Designing a nanobody against the interleukin-11 receptor

A tryptophan sits beside a phenylalanine in a loop of our target, a fibronectin type-III domain of human interleukin-11 receptor subunit alpha. The binder, a 116-residue nanobody, is modelled against this aromatic patch. Every structure and outcome here is a computational prediction, and none comes from an assay.

Target sequence: PPARPVVSCQAADYENFSCTWSPSQISGLPTRYLTSYRKKTVLGADSQRRSPSTGPWPCPQDPLGAARCVVHGAEFWSQYRINVTEVNPLGASTRLLDVSLQSILRPD

Starting nanobody: QLQLVESGGGLVQAGGSLRLSCTASGSTAAWGWFRQGPGKEREFVAYIIVDIDRTYYADSVKGRFTISRDNAKNTLYLQMNSLKSEDTAVYYCAAFIYTGGPLTVWGKGTRVTVSS

Structure prediction before any mutation:
């Protein structure tokens, strides 16, 4: 399996954030990414329950191939868990990242 | 230092109404109401993002609660109608400001009890 990818998320407005990723090691193998997110409870409390109101939902990747996806319409104080799974012919590995707009916003 | 003072909590029968107030000592970029019920995790109720003039509500309160503000008084309101027993909680005002970095400030809370 590949090493877990490196993931970071950024926000420049109050309603949307984006996440980018890169492989932590260059393998030379054909590689793709599965990207999704789910809502956790406010301020980092973890819910064990899954439902349609908390996801998971796909984090749509840039159709032009940039290693980036955008979460639109996020709740400003809610925490989200981002899942980026790197897949190649040798297997898959997953990076989870917890993020909130409140904690990462850098308004212009 | 930004300070927030909530008021308006109390005991009310189901189906009744209350109006909560939160007075800020200065300007905010976003602010809103949160609540924590007995044995439950804190959840957002409603908030306003001042910079873009938009309001947001939790699904559980849409149509029953209305958030508003009075800019001249630096005061945020929560009008709570058609109250249910599940609305029983401590209600907190929170404000977001950006001064060299993101900062969220919390009030001390006001208790709302809804009796059946």
């Amino acid at each position: 399996p590949p090493a877990r990818p490196v993931v970071s998320c950024q926000a420049a407005d109050y309603e949307n954030f984006s996440c980018t990723w890169s492989p932590s090691q260059i393998s030379g193998l054909p590689t793709r990414y599965l990207t999704s997110y789910r809502k956790k409870t406010v301020l980092g409390a973890d819910s064990q329950r899954r439902s349609p109101s908390t996801g998971p939902w796909p984090c749509p990747q840039d159709p032009l191939g940039a290693a980036r996806c955008v979460v639109h319409g996020a709740e400003f104080w809610s925490q989200y868990r981002i899942n980026v799974t790197e897949v190649n012919p040798l297997g898959a590995s997953t990076r989870l990242l917890d993020v909130s707009l409140q904690s990462i916003l850098r308004p212009d | 230092q930004l300070q927030l003072v909530e008021s308006g909590g109390g005991l009310v029968q189901a189906g009744g109404s209350l109006r909560l107030s939160c007075t800020a000592s200065g300007s905010t970029a976003a602010w809103g109401w949160f609540r924590q019920g007995p044995g439950k995790e804190r959840e957002f109720v409603a908030y306003i993002i001042v910079d873009i003039d938009r309001t947001y509500y939790a699904d559980s309160v849409k149509g029953r609660f209305t958030i508003s503000r009075d800019n001249a008084k630096n005061t945020l309101y929560l009008q709570m109608n058609s109250l249910k027993s599940e609305d029983t909680a401590v209600y907190y005002c929170a404000a977001f400001i950006y001064t060299g970095g993101p900062l969220t400030v919390w009030g001390k809370g006001t208790r709302v009890t809804v009796s059946s």

Numbering runs sequentially along each chain, without an antibody scheme. At the start, the binder's Tyr47 and Phe96 meet the target's Phe76 and Trp77, while its Arg54 and Tyr56 engage target Glu15. Each step makes substitutions in the working design, the best binder so far.

1. Predicted binding after Y47H+A95R is sharply reduced. Binder Tyr47 had rested against target Phe76 and Trp77 and hydrogen-bonded to the Phe76 backbone, while binder Ala95 only grazed Trp77. The variant cannot be placed reliably, so lost tyrosine contacts and crowding by arginine are both possible causes.

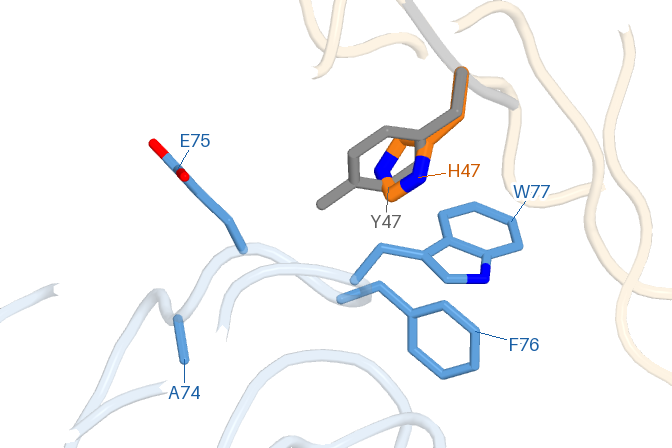
Y47H overlaid on the earlier pose near target Phe76 and Trp77, with the old side chain gray, the new one orange and target residues blue. Here and below, any dashes link polar atoms that lie close in one sampled model; the text goes by what most predictions agree on, which may be fewer bonds.

2. The model suggests that I52M+F96V leaves affinity lower than before. Binder Ile52 had touched target Glu15, and binder Phe96 had spanned target Phe76, Trp77, Gln102 and Leu105. Valine may be too short to cover that surface, though there is no dependable pose to check.

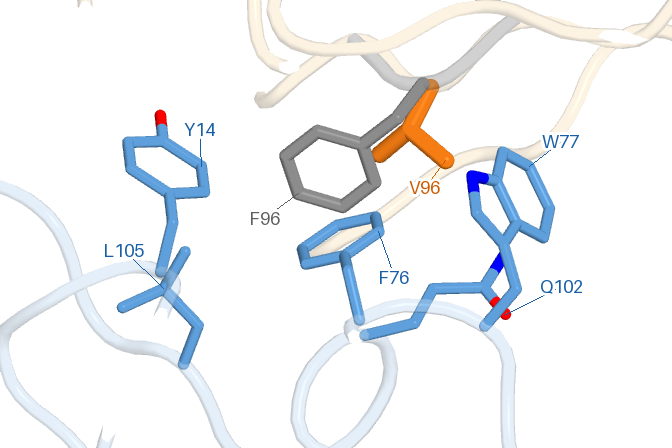
F96V among target Tyr14, Phe76, Trp77, Gln102 and Leu105.

3. If A30V+Y98D is introduced, binding is expected to improve. Binder Ala30 hardly reached target Trp77, whereas valine nestles against Tyr14, Phou76 and Trp77, plausibly burying more aromatic surface. Binder position 98 trades contact with target Pro107 for a hydrogen bond to target Tyr14. The pose shifts: binder Thr104 gains a hydrogen bond to Trp77, and binder Asp51 loses its bond to Tyr14. Either substitution could drive the gain, and both enter the working design.

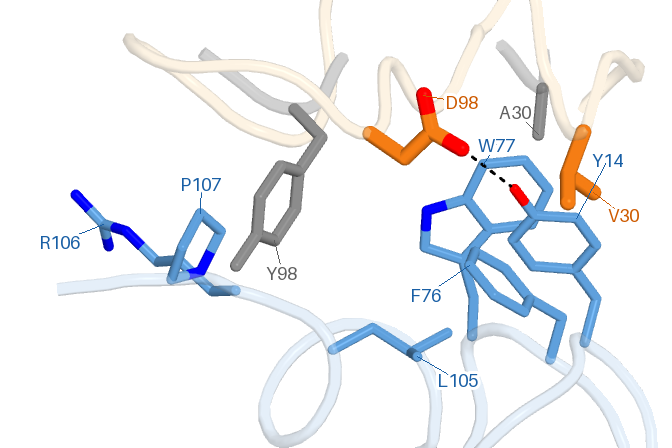
A30V+Y98D with target Tyr14, Phe76, Trp77 and Pro107.

4. The computed outcome of Y47T+D51E is a large loss of binding. Threonine is unlikely to reach the target Phe76 backbone as binder Tyr47 did, while binder Asp51 had only brushed target Tyr14. With the new pose uncertain, the blame cannot be divided.

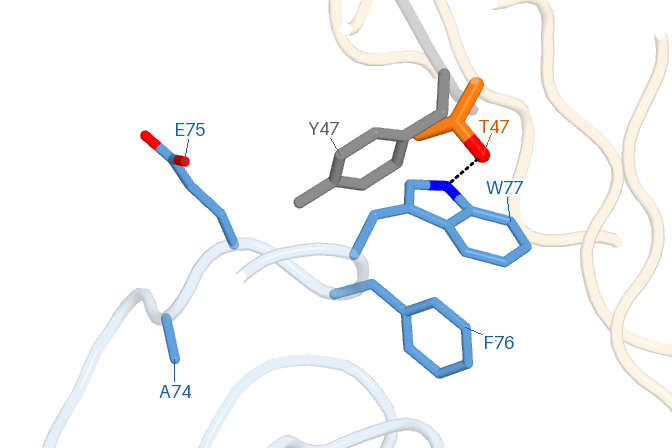
Y47T beside the target loop from Ala74 to Trp77.

5. Set against the working design, D51S+L103Y is about equal in predicted binding. Serine at binder position 51 skims target Tyr14 as aspartate did, and neither side chain at 103 makes a lasting target contact. Both seem peripheral, and neither substitution is kept.

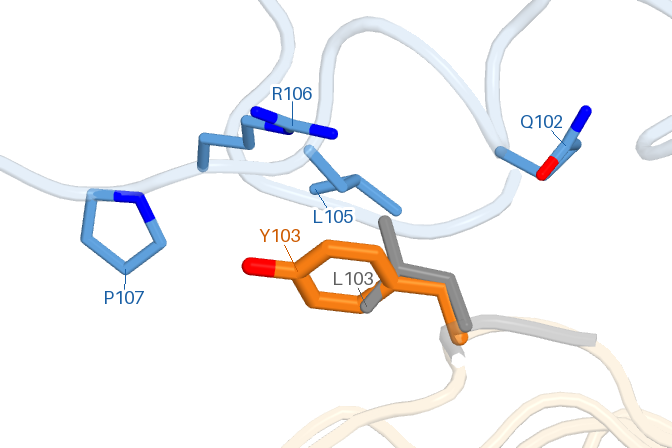
L103Y with target Gln102, Leu105, Arg106 and Pro107.

6. Modelled binding after R54E+A95W falls steeply. Binder Arg54 had formed a salt bridge with target Glu15, which a glutamate would probably repel. Tryptophan also adds considerable bulk at binder position 95. No trustworthy pose emerges to distinguish these explanations.

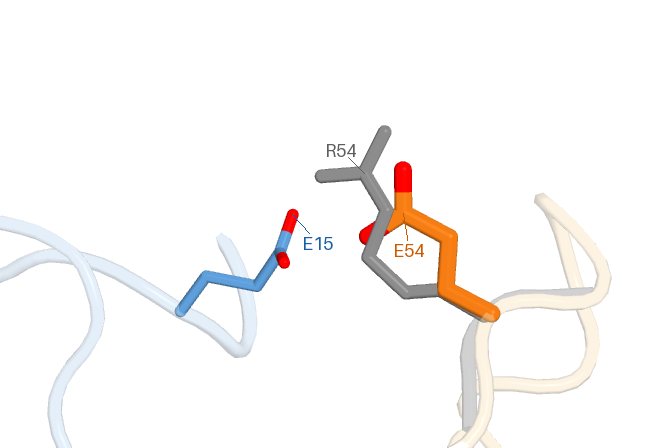
R54E overlaid on the earlier pose beside target Glu15.

7. The model puts affinity far lower with I49L+F96I. Binder Ile49 had lain against target Tyr14 and Glu15, and binder Phe96 against target Tyr14, Phe76, Gln102 and Leu105. Both replacements are hydrophobic, yet the variant finds no clear placement, suggesting that shape matters at one or both positions.

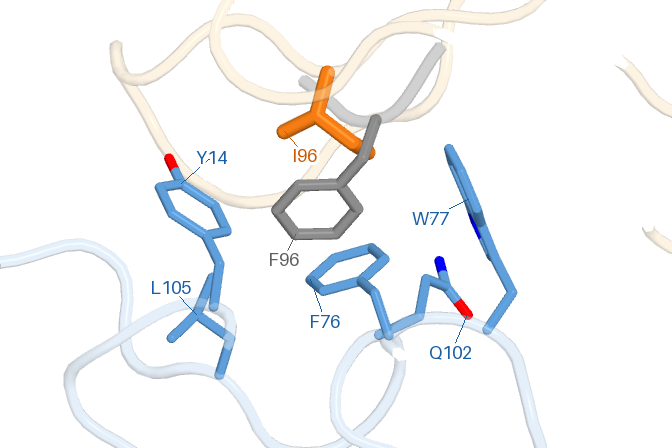
F96I facing target Tyr14, Phe76, Gln102 and Leu105.

8. With I49W+F96Y, binding is expected to weaken greatly. The same binder positions now grow, gaining a double ring at 49 and a hydroxyl at 96. Crowding near target Tyr14 or burial of that polar group could be costly, but the geometry is unresolved.

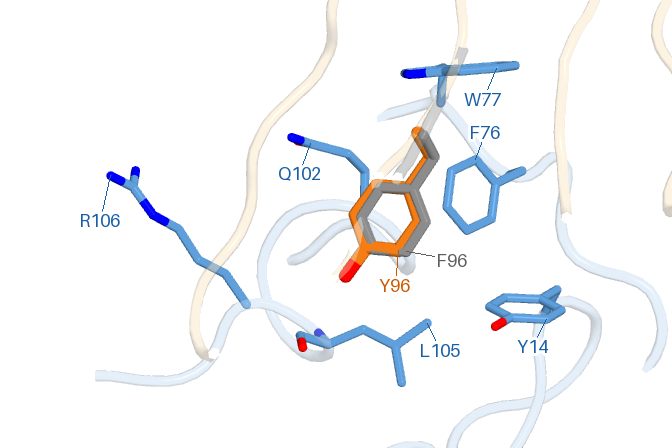
F96Y overlaid on the earlier pose near target Tyr14, Phe76, Gln102 and Leu105.

9. The predicted result of Y47F+T104F is a heavy loss of binding. Each substitution removes a hydroxyl from a hydrogen-bonding residue: binder Tyr47 had bonded to the target's Phe76 backbone, and binder Thr104 to target Trp77 and Gln102. Those losses or the added bulk at 104 may explain why no convincing pose forms.

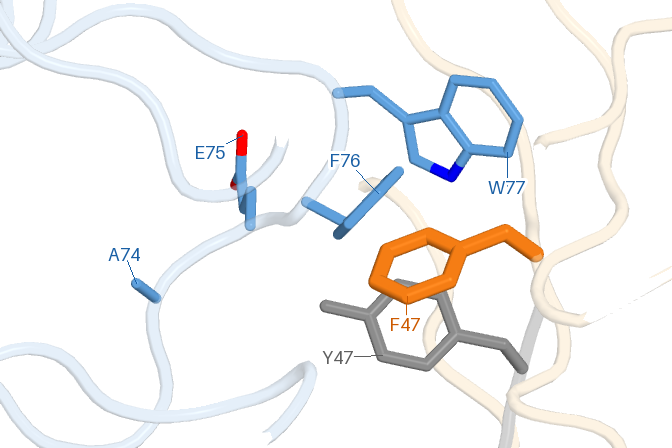
Y47F alongside target Glu75, Phe76 and Trp77.

10. Compared with the working design, I49R+G100R is far inferior in modelled binding. A charge replaces binder Ile49's nonpolar contact with target Tyr14, and nearby target Glu15 apparently offers no rescue. Binder Gly100 had no stable contact, though its flexibility could matter to the loop. The new arrangement is uncertain.

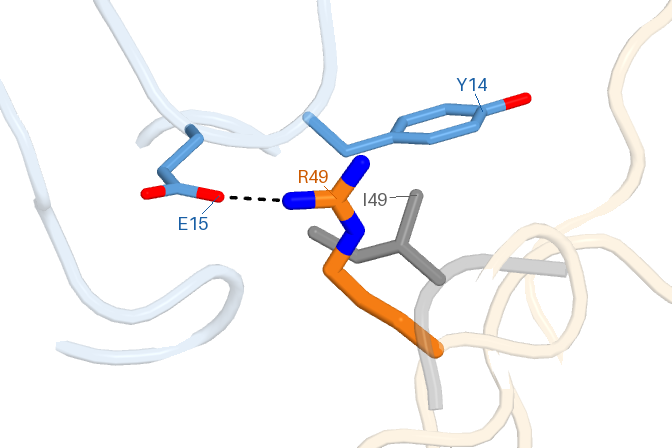
I49R next to target Tyr14 and Glu15.

11. Predicted binding after Y47W+F96L is much reduced. Both binder rings that met target Phe76 change, one enlarged and the other replaced by a branched chain. This may spoil the fit around the aromatic loop, although the model cannot settle on a complex.

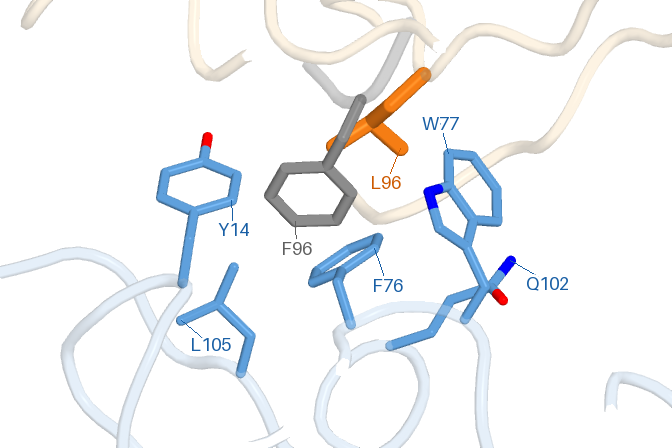
F96L with target Tyr14, Phe76, Trp77 and Leu105.

12. The model suggests that V30W+A94M leaves affinity far below where it was. Binder Val30 already fitted against target Tyr14, Phe76 and Trp77, and binder Ala94 lay at the edge of Trp77. Larger side chains may overfill this space, an inference with no reliable pose behind it.

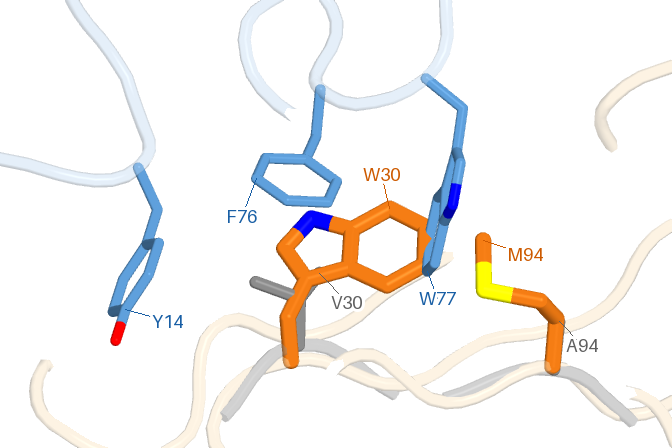
V30W+A94M overlaid on the earlier pose at target Tyr14, Phe76 and Trp77.

13. If W31G+D51V is introduced, binding is predicted to weaken markedly. Binder position 31 only grazes target Trp77 before and after, while 51 loses its faint touch on target Tyr14. The pose shifts, and binder Thr104 loses its hydrogen bond to target Gln102. One possibility is that Trp31 supports the binder's own structure.

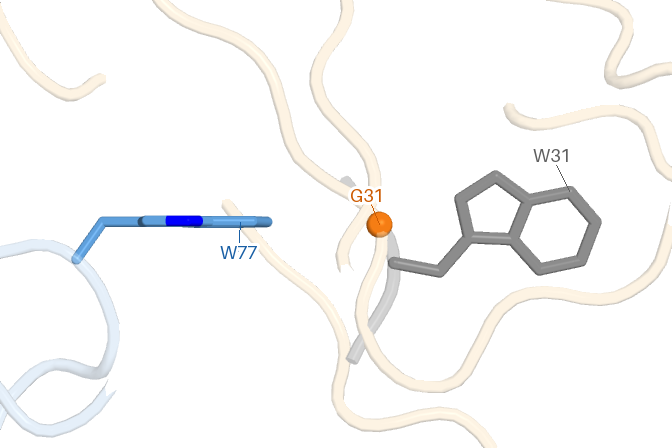
W31G near target Trp77.

14. The computed outcome of I49W+D51V is a large drop in binding. In a shifted pose, binder Trp49 keeps isoleucine's contacts with target Tyr14 and Glu15 and adds Asp13, while binder Val51 makes no consistent contact. These contacts do not explain the loss.

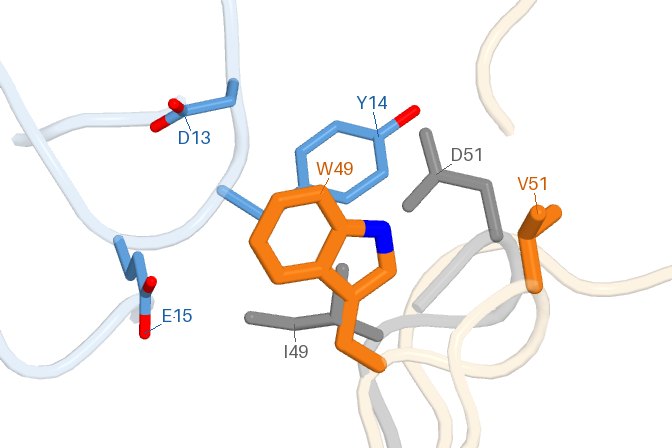
I49W+D51V with target Asp13, Tyr14 and Glu15.

15. Set against the working design, Y47A+D98R is superior in predicted binding. Where binder Asp98 hydrogen-bonded to target Tyr14, arginine lies along target Tyr14 and Leu105, bonds to the Arg106 backbone and forms a salt bridge with Asp108. Its reach and positive charge appear to suit this acidic spot. Binder Ala47 gives up target Phe76 but still touches Trp77. Elsewhere, binder Tyr56, Asp59 and Ala94 gain contacts with target Gly73, Ser53 and Trp77, respectively. Neither substitution is tested alone, and both are carried forward.

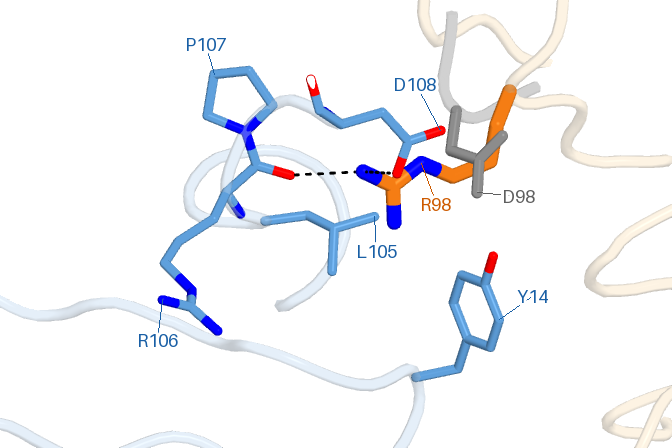
D98R with target Tyr14, Leu105, Arg106 and Asp108.

16. Modelled binding after V30A+R98L is greatly reduced. Alanine at binder position 30 scarcely reaches target Phe76, giving up valine's broad aromatic contact. Binder Leu98 meets target Leu105 and Pro107 but cannot reproduce arginine's salt bridge or hydrogen bond. The pose shifts, and a restored bond from binder Asp51 to target Tyr14 seems too little to compensate.

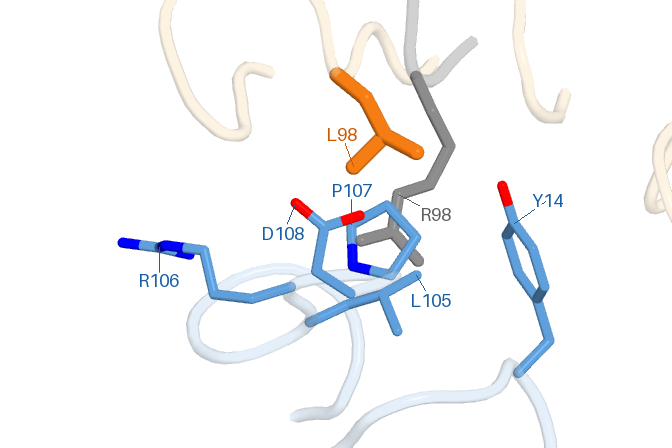
R98L beside target Tyr14, Leu105, Pro107 and Asp108.

17. The model gives V30L+R98L much lower affinity than the working design. Binder position 30 stays hydrophobic and grows, while 98 again loses the charge that paired with target Asp108. Without a credible pose, either change could be responsible.

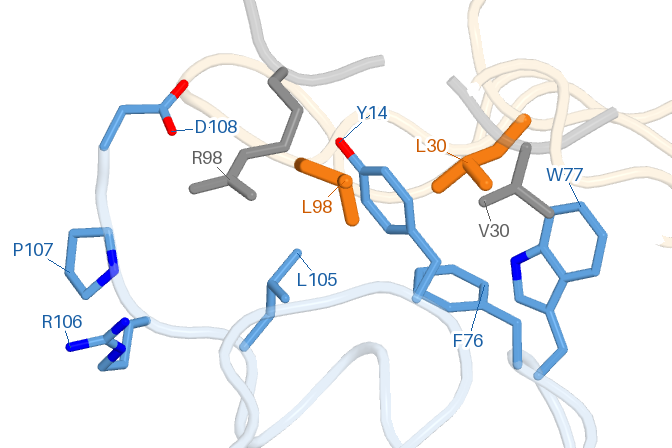
V30L+R98L overlaid on the earlier pose with target Tyr14, Phe76, Trp77 and Asp108.

18. With V30I+R98L, binding is expected to weaken severely, and the placement is again uncertain. Isoleucine preserves the branching of binder Val30, making it a mild change against the target's aromatic patch. Suspicion therefore falls on the recurring R98L, though it is never isolated.

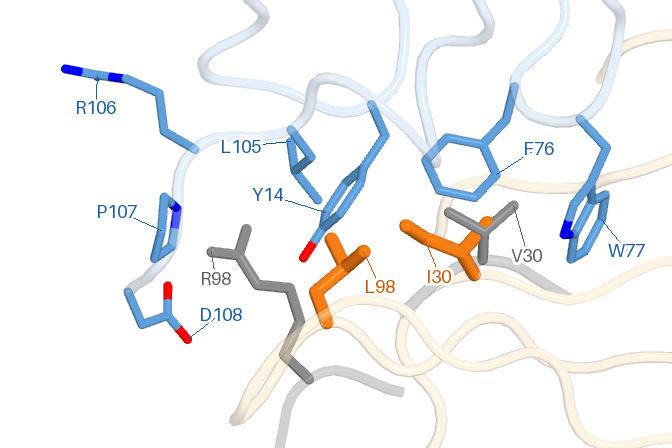
V30I+R98L overlaid on the earlier pose with target Tyr14, Trp77, Leu105 and Asp108.

The best design overall comes from step 15 and carries A30V+Y47A+Y98R relative to the start. Its predicted binding is far better than the starting nanobody's, with moderate confidence in the modelled interface.

Final sequence: QLQLVESGGGLVQAGGSLRLSCTASGSTAVWGWFRQGPGKEREFVAAIIVDIDRTYYADSVKGRFTISRDNAKNTLYLQMNSLKSEDTAVYYCAAFIRTGGPLTVWGKGTRVTVSS

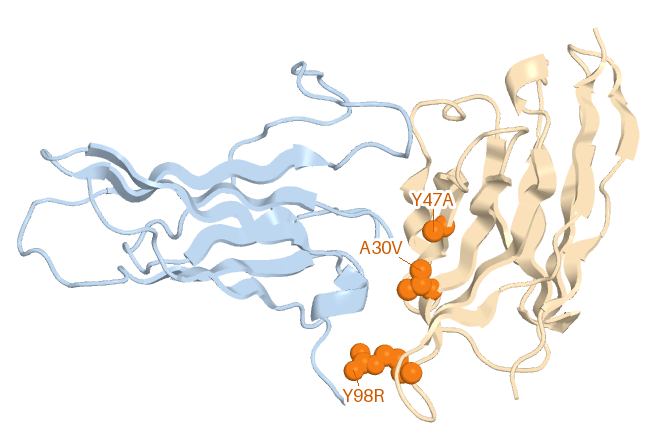
The final complex, with the target pale blue, the binder pale orange and the A30V+Y47A+Y98R side chains as orange spheres.

What does this target want from a binder? The predictions favor closely fitted hydrophobic cover for its Tyr14, Phe76 and Trp77, supplied by a compact valine at binder position 30, isoleucine at 49 and phenylalanine at 96. Around that core they favor matched polar partners: binder Arg54 and Tyr56 for target Glu15, binder Arg98 for target Asp108, and binder Thr104 for target Trp77 and Gln102. Alanine serves at binder position 47 alongside Arg98, so tyrosine's hydrogen bond is dispensable there, although every other replacement occurs in a losing pair.

Because the substitutions come in pairs, the warnings are provisional. The predictions discourage extra bulk at binder positions 30, 49, 94 and 95, replacing Phe96, cutting Trp31 down to glycine, and giving up either arginine that faces an acidic target residue.